Designing a nanobody against the Pseudomonas trivialis tail fiber assembly protein

Target sequence: MIIVFDVDGRYLALADGIDPSEYADSIGGKAVTMVGEPPTEMHEPLIDGTWHIPEEVIYANAAAIETRWRLEQMPAALETLTAIQLGEIDILGTEQQWKDYWLSLRKWIASNPDFPDANKRPVQPS

Starting nanobody, numbered sequentially: EVQLVESGGGLVQPGGSLRLSCAASGRTSSIDDRGWFRQAPGQEREFVALIQLGGGIADYSDSAKGRFTISRDNAKNTVYLQMNSLKPEDTGVYFCAALVIEDDLDIYWGQGTQVTVSS

The structures here are computed rather than measured, so read every effect on binding as a prediction.

1. Problem: Binder residues I57 (CDR2) and D103 (CDR3) make no lasting target contact. What do I57→E and D103→G do to target engagement? Solution: Engagement is predicted to strengthen, and this mutant becomes the parent sequence. E57 grazes target R70 and L71, and G103 grazes target L103. An acid near arginine may help, but either substitution could be responsible.

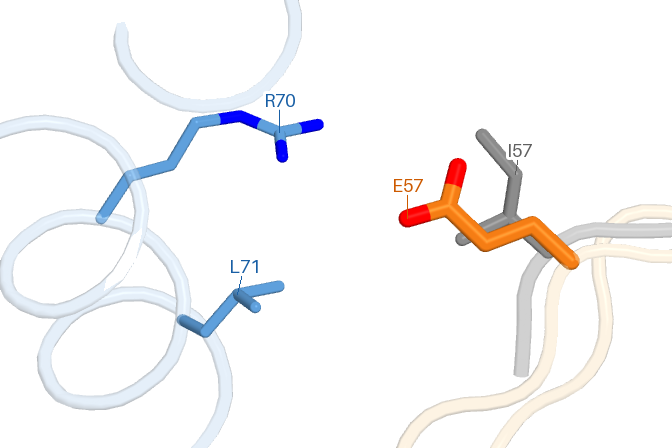
I57→E near target R70 and L71, with the old side chain gray, the new one orange and target residues blue. Here and below, any dashes link polar atoms that lie close in one sampled model; only those that persist from model to model count as bonds in the text.

2. Problem: Binder D33 (CDR1) forms a salt bridge with target R106, and D59 (CDR2) brushes target L71. How does a mutant with D33→S and D59→T fare against the parent sequence? Solution: It is predicted to fare better, and both substitutions are carried forward. S33 has no stable contact, but neighboring D32 takes over the bridge. T59 rests against target L71, whose nonpolar side chain plausibly suits threonine better than aspartate.

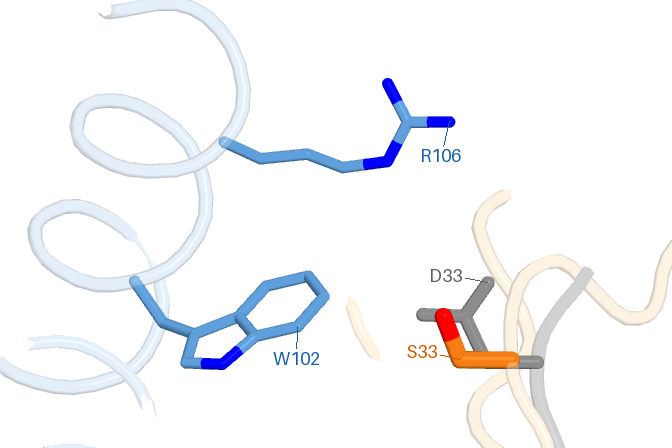
D33→S with target W102 and R106.

3. Problem: In CDR3, D104 and D106 both form salt bridges with target K99; D104 also hydrogen-bonds to target Q96 and lies near the like-charged D100. Would I regret ordering D104→N with D106→Q? Solution: Not really; predicted binding is about unchanged, and the parent sequence stays. Both bridges disappear, with Q106 only skimming K99, but N104 keeps the hydrogen bond. Less repulsion from D100 may offset the loss.

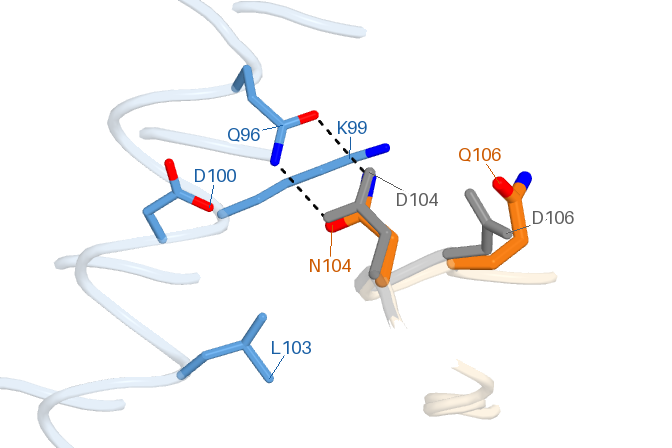
D104→N and D106→Q with target Q96, K99 and D100.

4. Problem: Binder D104 bonds to target Q96 and K99, and I107 (CDR3) leans on target L81. Suppose D104→T and I107→Y are present. Is this a poorer binder? Solution: Yes, a poorer one is predicted. The pose changes: T104 has no steady partner, while Y107 meets target M42 and hydrogen-bonds to N61. These contacts apparently cannot replace the old ones.

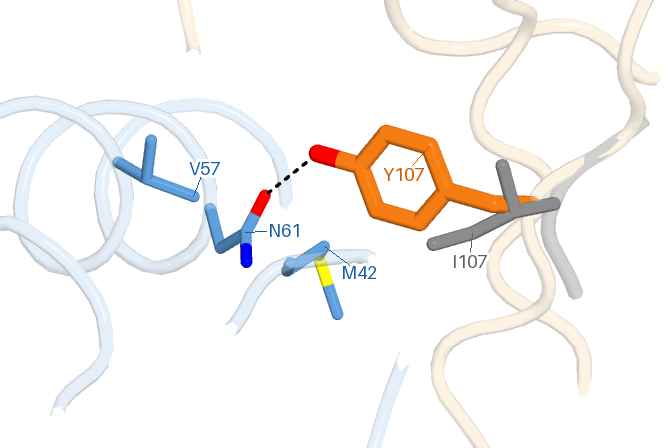
I107→Y with target M42, V57 and N61, the old binder superimposed on the new pose.

5. Problem: Binder E57 now bridges to target R70 and touches L71. L105 (CDR3) nestles against target K99, W102 and L103, with a backbone hydrogen bond to K99. Do E57→D and L105→V improve affinity over the parent sequence? Solution: No, predicted affinity is poorer. V105 retains its partners, whereas D57 loses both, suggesting that aspartate is too short to reach.

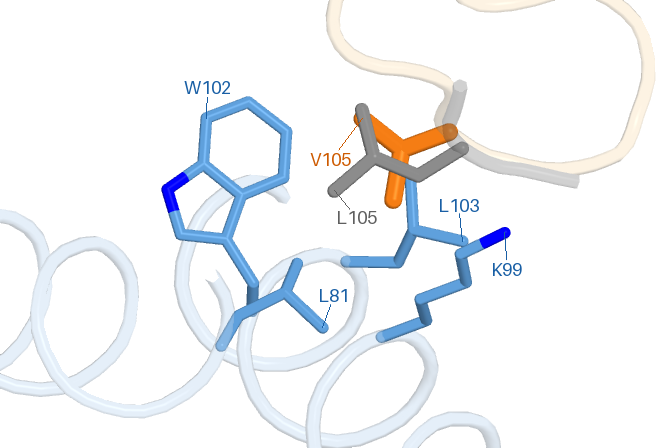
L105→V with target K99, W102 and L103.

6. Problem: Binder L99 (CDR3) sits against target L78 and W102, and I107 against target L81. How do L99→I and I107→S affect binding strength? Solution: Computed binding strength decreases sharply. I99 keeps both partners, but S107 only grazes target Q85, and binder D106 loses its bridge to target K99. Small, polar serine probably leaves L81 uncovered, though isoleucine's branching may also matter.

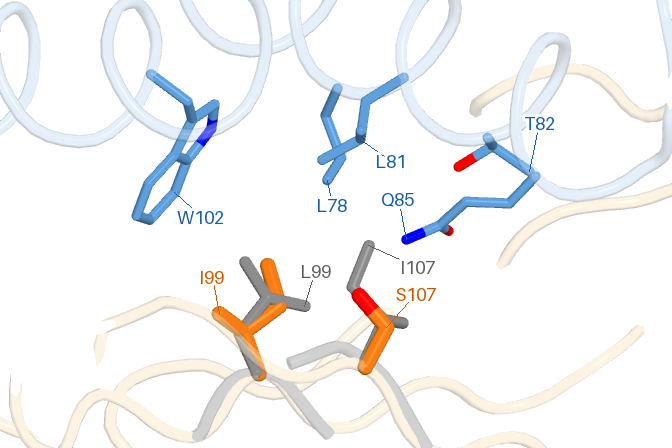
L99→I and I107→S with target L78, L81, Q85 and W102.

7. Problem: Binder G103 brushes target L103, and D104 holds target Q96 and K99. What consequence do you predict for G103→W with D104→W? Solution: Weaker engagement is expected. W103 finds no lasting contact, and W104 merely skims Q96 and K99. The bulky rings seem to sacrifice polar bonds without adding useful packing.

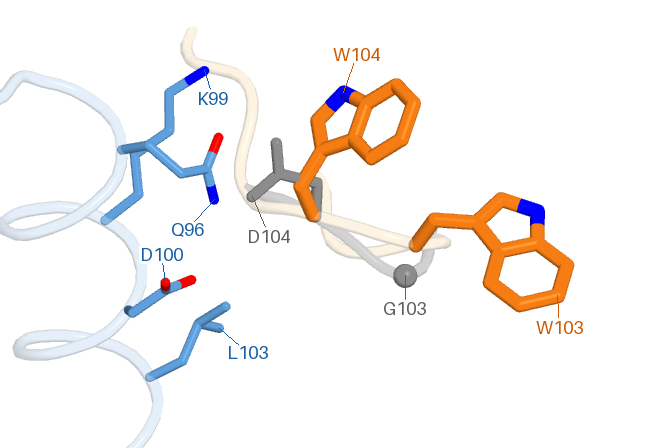
G103→W and D104→W with target Q96, K99 and L103.

8. Problem: Binder D32 pairs with target R106, and L99 contacts target L78 and W102. How does D32→R with L99→P fare? Solution: It is predicted to fare far worse. No reliable pose emerges, so explanations are tentative: arginine may repel R106, and proline may distort the base of CDR3.

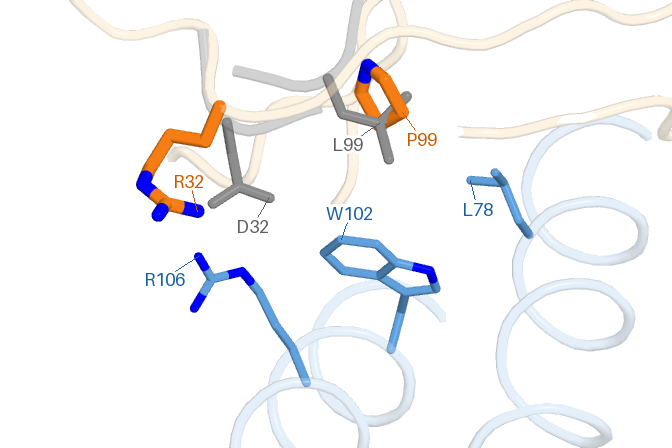
D32→R and L99→P overlaid on the parent's pose, with target L78, W102 and R106.

9. Problem: Binder S33 lacks a steady partner, while L99 lies against target L78 and W102. Would I regret ordering S33→R with L99→E? Solution: Probably; predicted binding gets much worse, and the mutant cannot be placed with confidence. Glutamate would bring charge into a hydrophobic patch, and arginine could repel target R106.

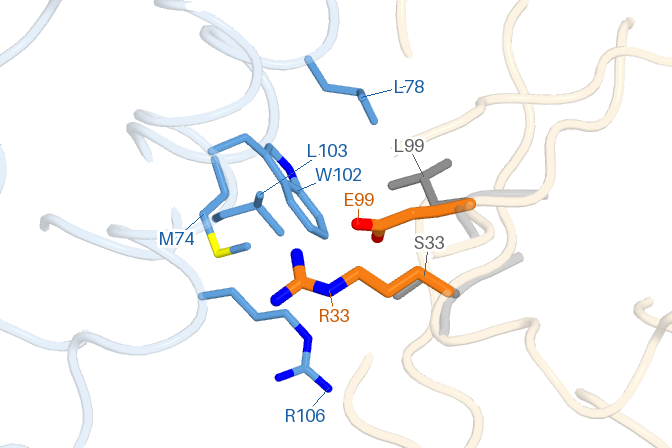
S33→R and L99→E overlaid on the parent's pose, with target L78, W102 and R106.

10. Problem: Suppose L99→F alters the binder's contact with target L78 and W102, and D104→L its contact with target Q96 and K99. Does it become a poorer binder? Solution: Yes, a far poorer one by prediction, with an uncertain pose. Phenylalanine may be too large for its site, and leucine cannot make aspartate's polar bonds.

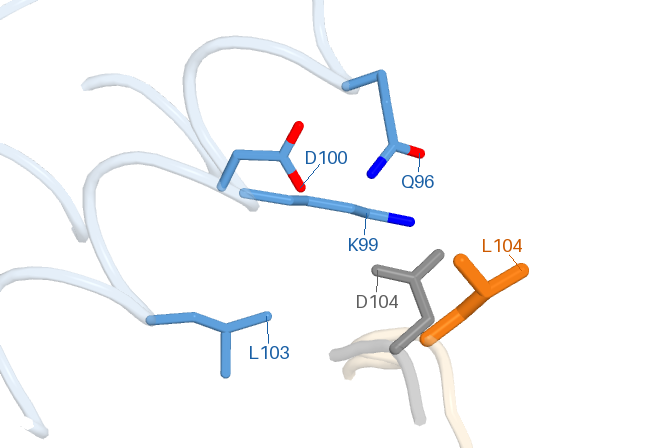
D104→L with target Q96, K99 and D100.

11. Problem: Binder L50 (CDR2) touches target L78, and D104 engages target Q96 and K99. Do L50→R and D104→F give better affinity than the parent sequence has? Solution: No, expected affinity is much poorer, and no dependable pose is found. Putting charge on a nonpolar surface and a hydrophobic ring among polar residues could each be costly.

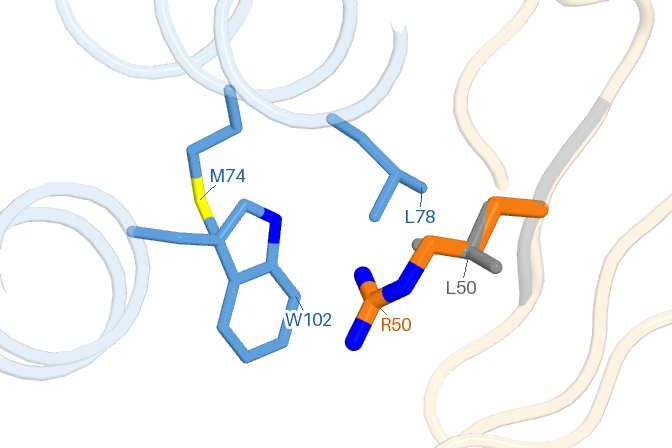
L50→R overlaid on the parent's pose, with target M74, L78 and W102.

12. Problem: Binder I101 (CDR3) rests on target L103, and D104 bonds to target Q96 and K99. What is the impact of I101→W and D104→S? Solution: Modeled binding strength decreases. W101 keeps L103 and adds target K107, while binder Q52 and T59 gain contacts with target R106 and P75, respectively. S104 scarcely reaches Q96 and K99, so the lost polar bonds may outweigh the extra packing.

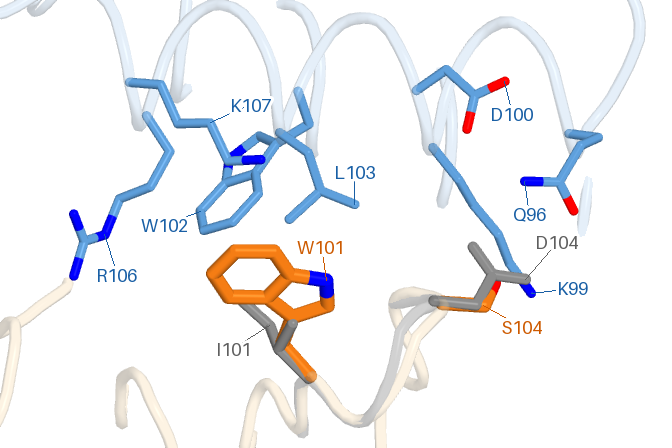
I101→W and D104→S with target Q96, K99, L103 and K107.

13. Problem: Take the same binder residues, I101 on target L103 and D104 on target Q96 and K99. What do you predict for I101→P with D104→H? Solution: Much weaker engagement is expected. P101 hardly touches L103, and H104 contacts Q96 without the hydrogen bond. Binder Q52 settles against target R106, but D106 loses its bridge to target K99, perhaps because the loop is reshaped.

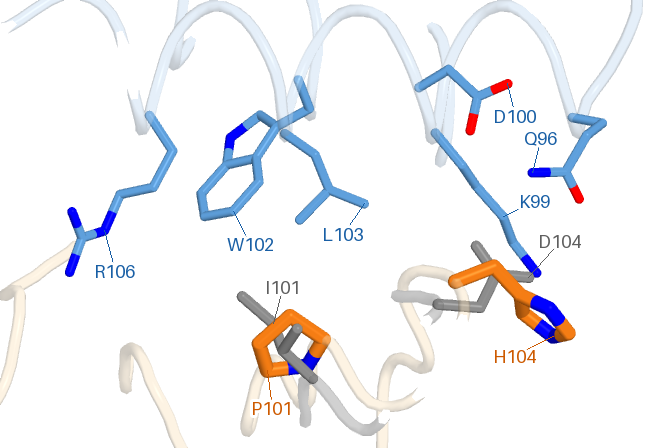
I101→P and D104→H with target Q96, K99 and L103.

14. Problem: Binder D32 bridges to target R106, and T59 leans on target L71. How does D32→E with T59→W compare with the parent sequence? Solution: It is predicted to fare worse. Both new residues preserve those interactions, so the contacts do not explain the decline.

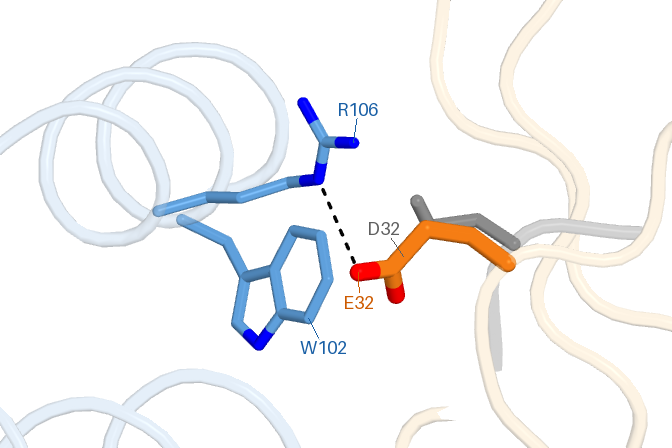
D32→E with target W102 and R106.

15. Problem: Binder L99 meets target L78 and W102, and G103 grazes target L103. Would I regret ordering L99→V with G103→Y? Solution: Probably; computed binding gets worse. V99 keeps both partners and binder I107 gains target L78, while Y103 makes no stable contact. The cause is unclear: valine may fit less snugly, or the loop may need glycine's flexibility.

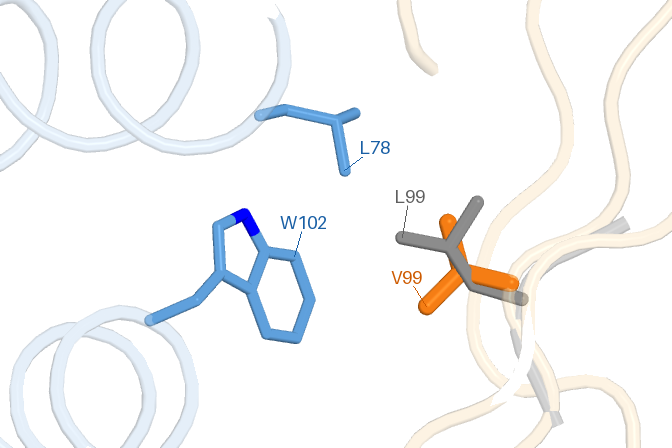
L99→V with target L78 and W102.

16. Problem: Binder D32 pairs with target R106, which Q52 (CDR2) lightly touches. Suppose D32→T and Q52→R are present. Is this a poorer binder? Solution: Yes, a much poorer one is predicted, without a trustworthy pose. Removing an acid and adding a positive charge near R106 plausibly turns attraction into repulsion.

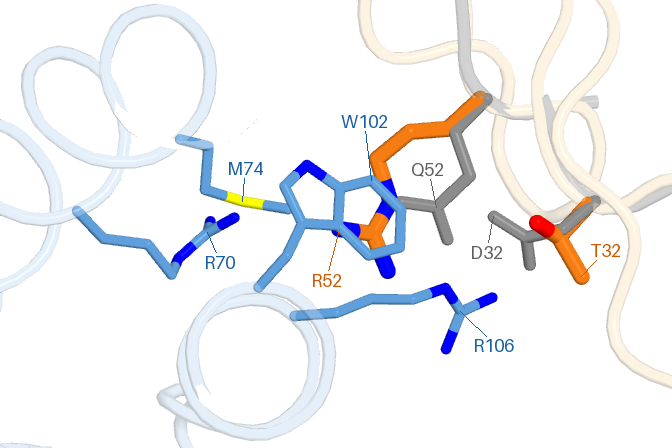
D32→T and Q52→R overlaid on the parent's pose, with target R70, M74, W102 and R106.

The best design is mutant 2, carrying D33→S, I57→E, D59→T and D103→G. It is predicted to bind far better than the starting nanobody, with moderate confidence in the modeled interface.

Final sequence: EVQLVESGGGLVQPGGSLRLSCAASGRTSSIDSRGWFRQAPGQEREFVALIQLGGGEATYSDSAKGRFTISRDNAKNTVYLQMNSLKPEDTGVYFCAALVIEGDLDIYWGQGTQVTVSS

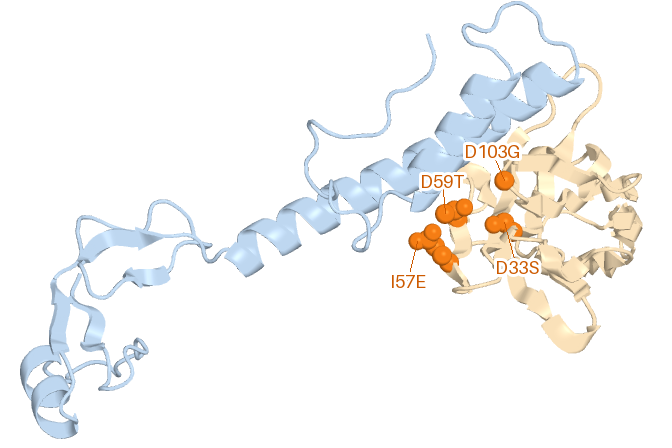
The final complex, with the target pale blue, the binder pale orange and side chains that differ from the start as orange spheres.

What does this target want? Substitutions come in pairs here, so individual preferences are inferences. The predictions favor a hydrophobic center of medium-sized aliphatic side chains: binder L50, L99, I101, L105 and I107 against the helical target residues L78, L81, W102 and L103. Framework residues F37, R45, F47 and W109 extend the interface, although no mutant tests them.

Around that center, the predictions favor acids facing the target's arginines, with D32 at R106 and the longer E57 at R70, plus a modest T59 against target L71. Binder position 104 appears to want a hydrogen bond to target Q96, from aspartate or asparagine, whereas the salt bridges to target K99 can be traded for amides at little predicted cost. Small residues suit binder positions 33 and 103.

The predictions disfavor replacing L99, placing charge in the hydrophobic center, adding arginine near target R106, and introducing proline or bulky aromatics at the CDR3 positions tried.